# A nanobody against a SnoaL-like domain

The surface covered by the binder is a largely helical patch of a SnoaL-like domain-containing protein from unclassified Rhodospirillaceae, where charged and polar side chains lie beside hydrophobic ones. The binder is a nanobody of 116 residues. All structures and shifts in binding described here are computed, and none comes from experiment.

Target sequence: MAMTDRKTARTNADSTIRMIKGYLQAMEDRDLAGAASFLADDFQMHFPGDQTFHTLDELVSWGRPRYQWVKKAYEQFDFCPAGDENVVYCFGTLHGQWPDGSIFGDIRFIDRFVVRDGLLTNQKVWNDLAEVANR

Starting nanobody: EVKLVESGGGLVQPGGSLRLSCAASGSISSLFLVGWYRQTPGKQRDLVADILKNGLIEYGDSVKGRFTISRDNTKNTVYLQMNSLKPEDTAVYYCYGMENVDDEYWGQGTQVTVSS

Backbone model:
Amino acid sequence: MAMTDRKTARTNADSTIRMIKGYLQAMEDRDLAGAASFLADDFQMHFPGDQTFHTLDELVSWGRPRYQWVKKAYEQFDFCPAGDENVVYCFGTLHGQWPDGSIFGDIRFIDRFVVRDGLLTNQKVWNDLAEVANR
Amino acid sequence: EVKLVESGGGLVQPGGSLRLSCAASGSISSLFLVGWYRQTPGKQRDLVADILKNGLIEYGDSVKGRFTISRDNTKNTVYLQMNSLKPEDTAVYYCYGMENVDDEYWGQGTQVTVSS
Repeated sequence: MAMTDRKTARTNADSTIRMIKGYLQAMEDRDLAGAASFLADDFQMHFPGDQTFHTLDELVSWGRPRYQWVKKAYEQFDFCPAGDENVVYCFGTLHGQWPDGSIFGDIRFIDRFVVRDGLLTNQKVWNDLAEVANR
Repeated sequence: EVKLVESGGGLVQPGGSLRLSCAASGSISSLFLVGWYRQTPGKQRDLVADILKNGLIEYGDSVKGRFTISRDNTKNTVYLQMNSLKPEDTAVYYCYGMENVDDEYWGQGTQVTVSS
């Protein structure tokens, strides 16, 4: 029993997903300092094309020539506890604008997040963008 | 460890306003989430509003447009401005915070009563 009489309004799954939504929104807003507050010191990101990043600046620099902007629409979160870690799969679609100004949408994505000790330690990303980029 | 203490509750007429305050004993900026829940007799507690460390805010559906949550990190305080109050807003309001997904903190609650 905790030292205080605690009444939990959120499950561990709900709280973990709330944190991930906060991180994702900060990244979409280009608030890198705010996004970094959710990350463990050893955070790693794995993006399509065997890209691995250790800092948010690396990710942003990699993305800059690829789109004018890109945003996510979230459809589903699956919570998967794994010992002392929590894994969350975030499913949805991407939409955005190519460097030439044309619009893209309905690009499926999956983000896999790992949370340990209340901080994000890993993100892996899959998407269909390559199928559309050759249009 | 963080302790949360609410104040500002009371009796108010329909259409009136109240401002709740939640003082934290520890640094509020270290909490990834702070906010407010309320509980009416015989019902489960409902989210009223919360605000993440990065400023992202979420409101319960029944209070959107009428209530405003804010945070002052220098005063270690969270506020809930409640406007256009209705009898249905009568509840015990609890300040709530999370240091991480495993460490929750609740205040003892403050009664808000909306009645003519």

Numbering is sequential along each chain and follows no antibody scheme. At the start, the binder's CDR2 lies against target R18, G22 and F38, its CDR1 touches target M19, and its CDR3 reaches target S15 and T16. Each candidate changes the binder and is compared with the incumbent, the best design so far.

## 1. Positions 53, 98 and 100

The first candidate changes K to Q at position 53, M to Y at position 98 and N to S at position 100. Predicted affinity decreases, and no reliable complex emerges. Of the original residues, only M98 in CDR3 makes a substantial contact, with target S15. A tyrosine ring may be too bulky there, but its effect cannot be separated from the others.

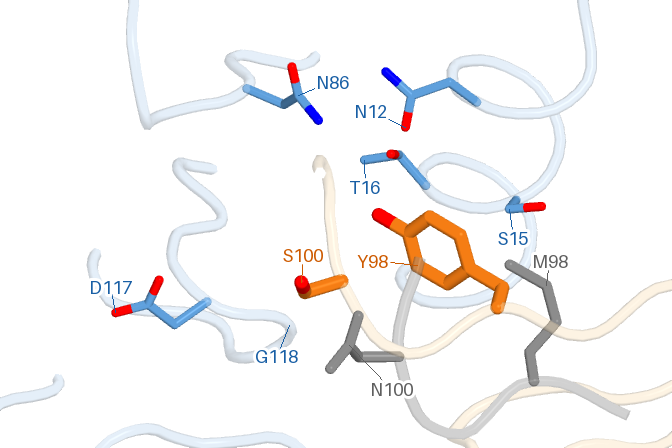
Binder changes M98Y and N100S near target N12, S15, D117 and G118, with old side chains gray, new ones orange and target residues blue. Dashes in these pictures mark polar contacts in a single prediction; the text counts only contacts that most of the models share.

## 2. Positions 32, 50 and 52

With F to N at position 32, D to P at position 50 and L to V at position 52, the nanobody is less likely to bind, by the model. Its placement becomes uncertain. In the incumbent, F32 rests on target M19, D50 forms salt bridges with target R10 and R18, and L52 lies against target R18 and F38. Losing a charge and hydrophobic surface together plausibly costs too much.

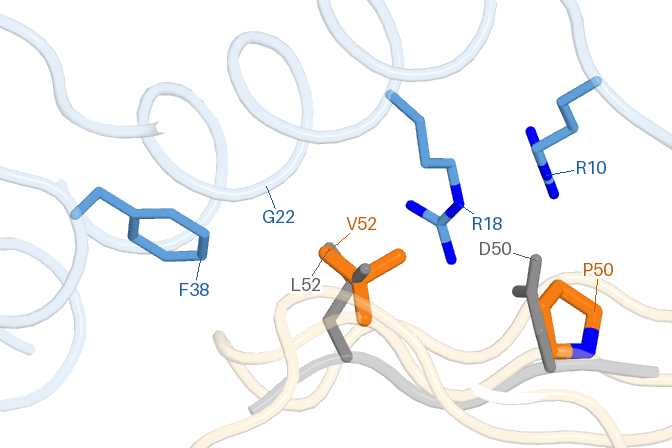
L52V and D50P, overlaid on the incumbent's pose, with target R10, R18 and F38.

## 3. Positions 52 and 58

Two CDR2 changes, L to F at position 52 and E to Q at position 58, lower predicted affinity. No dependable pose is found. Both original residues touch target R18, E58 through a salt bridge that neutral glutamine cannot form. The lost charge, the larger ring or both could be responsible.

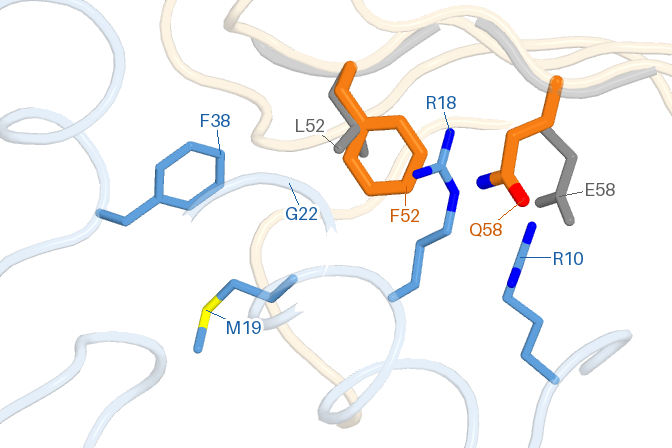
L52F and E58Q, overlaid on the incumbent's pose, with target R10, R18 and F38.

## 4. Positions 32, 54 and 102

Next come F to M at position 32, N to W at position 54 and D to E at position 102. Predicted affinity falls, and the model cannot place the binder with confidence. Methionine replaces the ring against target M19, while tryptophan may overfill the space N54 occupies beside target G34 and F38. D102 only grazes target N12 beforehand. The starting design remains the incumbent.

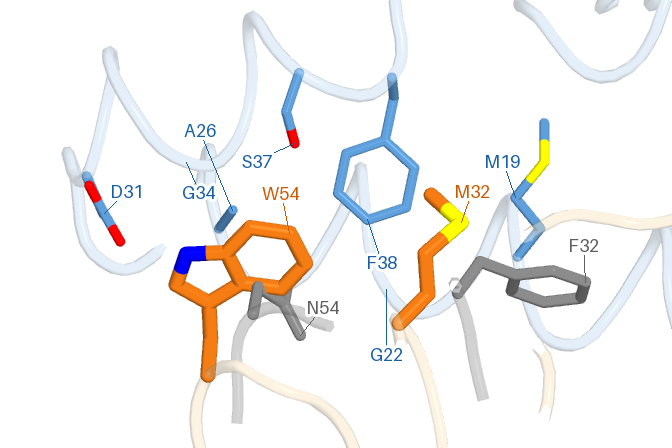
N54W and F32M near target M19, G34 and F38.

## 5. Positions 98 and 101

In CDR3, M to A at position 98 accompanies V to P at position 101. Predicted affinity increases, and this candidate becomes the incumbent. A98 gives up most of the contact with target S15. P101 keeps valine's packing on target S15 and T16 and adds a backbone hydrogen bond to target N12, while binder N54 leaves target G34. Proline may stiffen the loop in a useful shape, though alanine could share the credit.

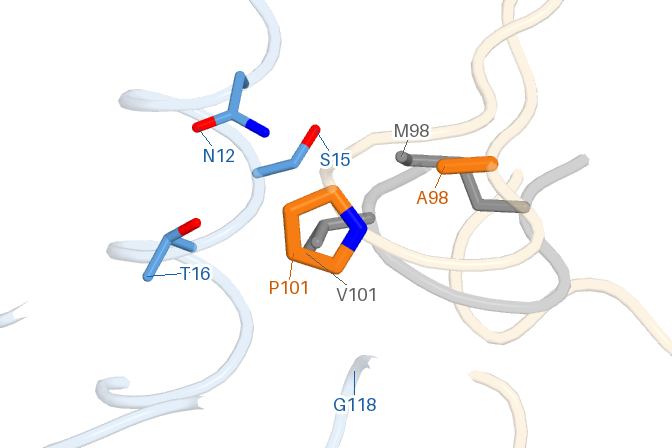
V101P and M98A beside target N12, S15 and T16.

## 6. Positions 52 and 104

This candidate carries L to D at position 52 and E to D at position 104. By the model it is less likely to bind. It docks differently, with D52 forming a salt bridge to target R10 and D104 one to target K7. Gone are leucine's packing on target R18 and F38 and glutamate's contacts with target T11 and the N12 backbone. The new ion pairs apparently fail to compensate.

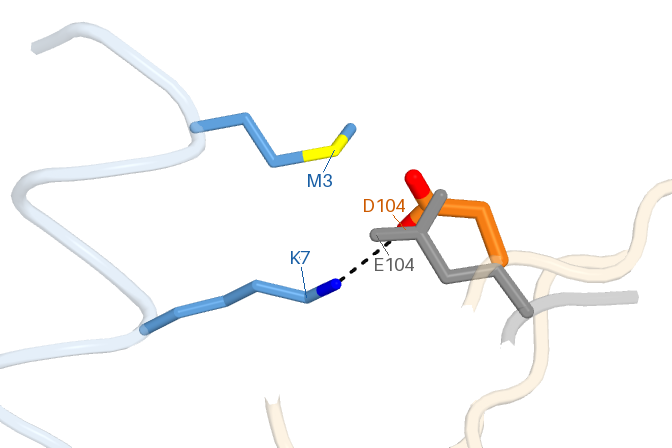
E104D with target M3 and K7, the old binder overlaid on the new pose.

## 7. Position 52

Made alone, L to D at position 52 increases predicted affinity greatly, and the candidate takes over as incumbent. Aspartate trades leucine's packing for a salt bridge with target R18. The pose shifts: binder K53 now lies on target F38 and hydrogen-bonds to the backbone of target S37, and binder N54 regains target G34. A short acid appears well matched to this arginine. Candidate 6 differs only at position 104, which implicates the shortened side chain there in its loss.

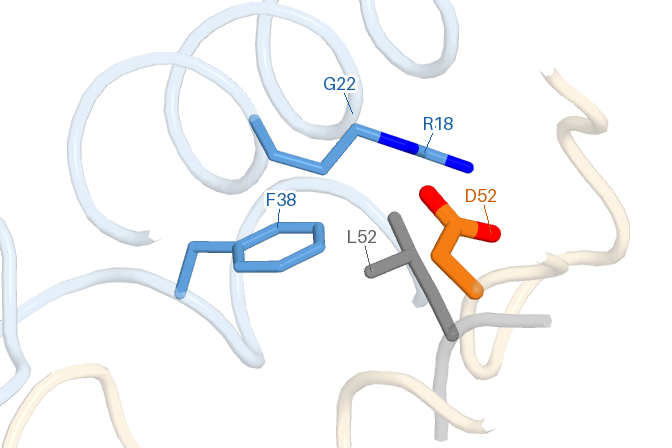
L52D with target R18, G22 and F38.

## 8. Position 32

Changing F to G at position 32 in CDR1 causes a steep fall in predicted affinity. No credible complex remains. The ring covers target S15 and M19 in the incumbent, whereas glycine offers no side chain and loosens the backbone. This single change supports a role for F32 that candidates 2 and 4 could only suggest.

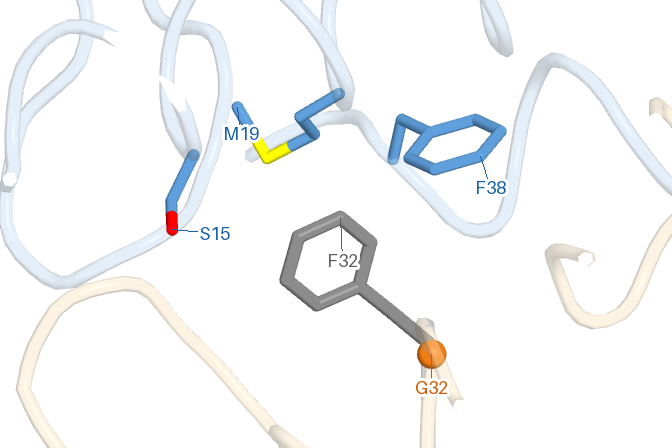
F32G, overlaid on the incumbent's pose, with target S15, M19 and F38.

## 9. Positions 101 and 104

With P to H at position 101 and E to W at position 104, the design is far less likely to bind, by the model. Proline's packing on target S15, T16 and M19 gives way to a histidine hydrogen bond with target N86. Tryptophan leans on target R10 but loses glutamate's hydrogen bonds to that residue's backbone and to target S15. Binder Y96 also releases target S15, suggesting that the larger rings disturb CDR3 more widely.

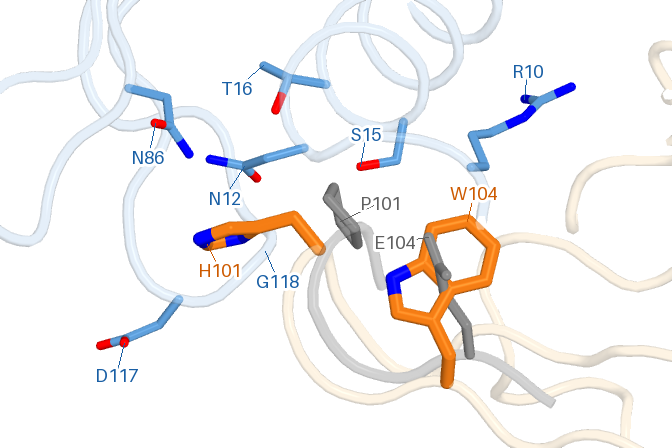
P101H and E104W near target R10, S15, T16 and N86.

## 10. Positions 29, 56 and 103

The changes are S to L at position 29, L to F at position 56 and D to V at position 103. Predicted affinity rises, making this the new incumbent. Positions 29 and 103 have no lasting target contact before or after. In CDR2, F56 retains leucine's backbone hydrogen bond to target R18 and its contact with target Q25, and adds packing on target R18, K21 and G22. A flat ring suits the exposed helix surface at a glycine, which may explain the gain, although the change is not tested alone.

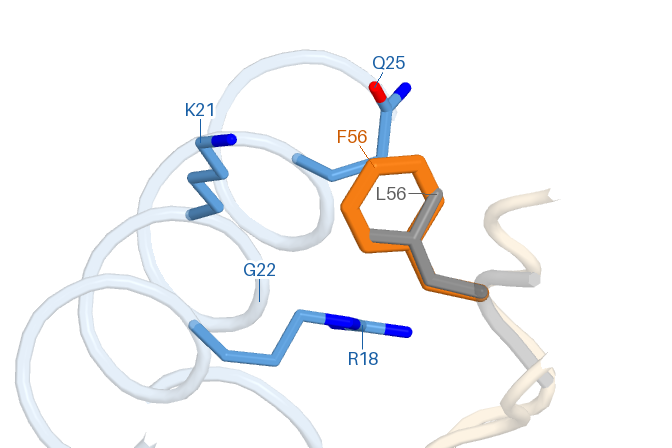
L56F against target R18, K21, G22 and Q25.

## 11. Position 52

After D to W at position 52, predicted affinity decreases sharply. The salt bridge to target R18 disappears, and the binder adopts another pose, with tryptophan on target S15, T16, M19 and G118. This broad contact seems a poor substitute for the charge pair.

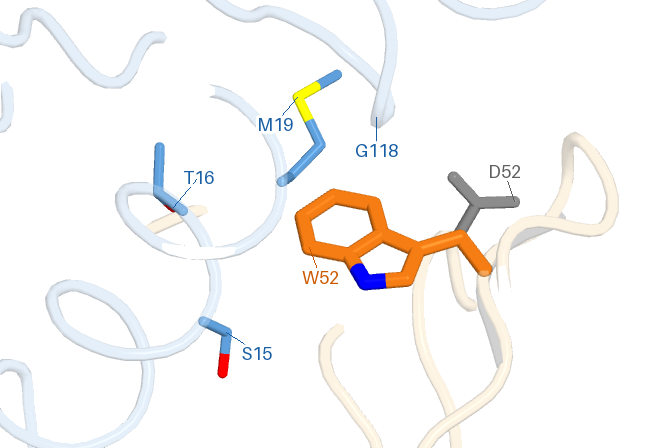
D52W with target S15, T16, M19 and G118, the old binder overlaid on the new pose.

## 12. Position 50

D to S at position 50 in CDR2 leaves the nanobody less likely to bind, by the model. Serine scarcely reaches target R18, where aspartate both packs and forms a salt bridge. Binder D52 and F56 lose their hold on that arginine too, although binder L47 gains contact with it. D50 may therefore help position R18 for its other partners.

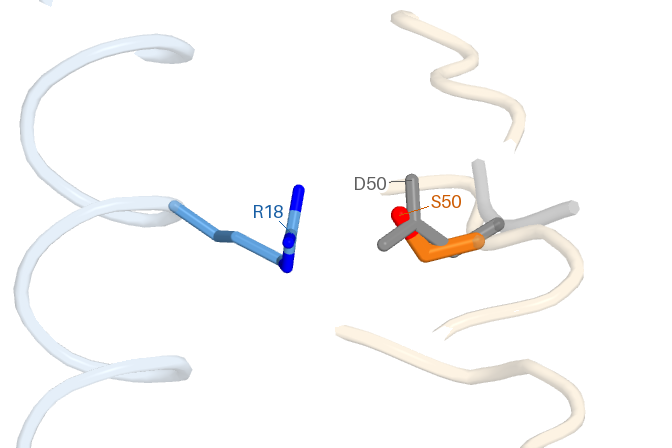
D50S beside target R18.

## 13. Positions 52 and 101

Combining D to Q at position 52 with P to V at position 101 brings a large decrease in predicted affinity. Glutamine packs on target R18 and hydrogen-bonds to its backbone, but the salt bridge is lost, as are binder K53's contacts with target S37 and F38. Valine keeps target T16 and M19 while losing S15 and the hydrogen bond to N12. Either change could contribute.

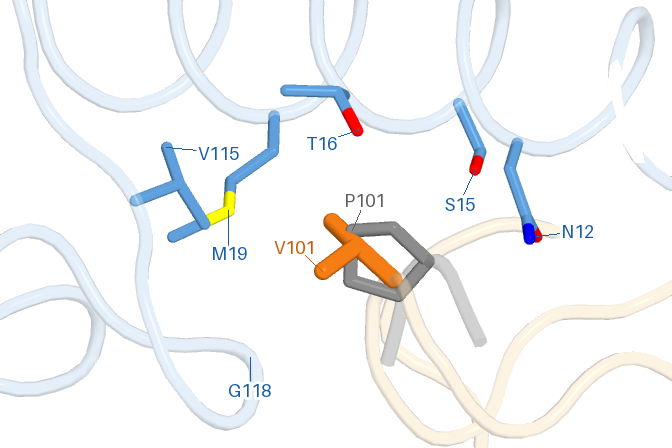
P101V near target N12, S15, T16 and M19.

## 14. Position 51

I to V at position 51 leaves predicted affinity essentially unchanged, and the incumbent stays. Both residues only brush target R18, so removing one methyl group probably matters little. Binder K53 loses a hydrogen bond to target S37 without evident cost.

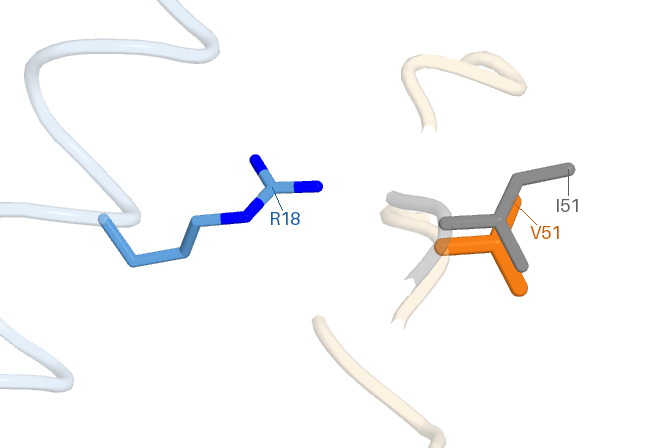
I51V near target R18.

## 15. Positions 51, 58 and 96

This candidate has I to L at position 51, E to A at position 58 and Y to R at position 96. The model finds it much less likely to bind. No pose can be trusted. I51 makes little contact beforehand, but E58 forms salt bridges with target R18 and K21, and Y96 in CDR3 hydrogen-bonds to target S15. Removing an acid and adding a base may be unfavorable against this basic patch, though the individual effects are unresolved.

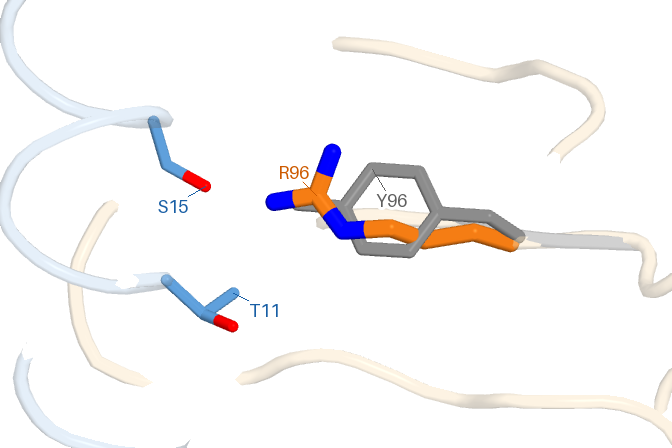
Y96R, overlaid on the incumbent's pose, with target T11 and S15.

## What the target favors

Candidate 10 is the best design overall, with a confidently modelled interface and much higher predicted affinity than the start. It carries L29, D52, F56, A98, P101 and V103.

Final nanobody: EVKLVESGGGLVQPGGSLRLSCAASGSILSLFLVGWYRQTPGKQRDLVADIDKNGFIEYGDSVKGRFTISRDNTKNTVYLQMNSLKPEDTAVYYCYGAENPDVEYWGQGTQVTVSS

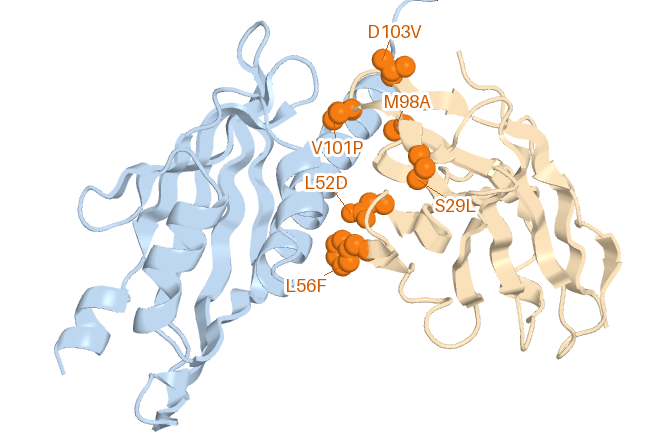
The final complex, with the target pale blue, the binder pale orange and side chains that differ from the start as orange spheres.

The predictions favor a cluster of binder acids around target R18. D52 and D50 are supported by single changes, while E58, which also reaches target K21, is tested only in combinations. Aromatic packing flanks this cluster, with binder F32 on target M19 and, less certainly, binder F56 over target G22. Binder K53 and N54 extend the interface to target G34, S37 and F38.

In CDR3, the favored designs pair a small A98 with a compact P101 against target S15, T16 and M19, and keep Y96 and the longer acid E104 to hydrogen-bond with target S15. The predictions argue against neutralizing the CDR2 acids, putting a bulky ring at position 52, stripping the ring from position 32, shortening E104, or enlarging positions 101 and 104 together.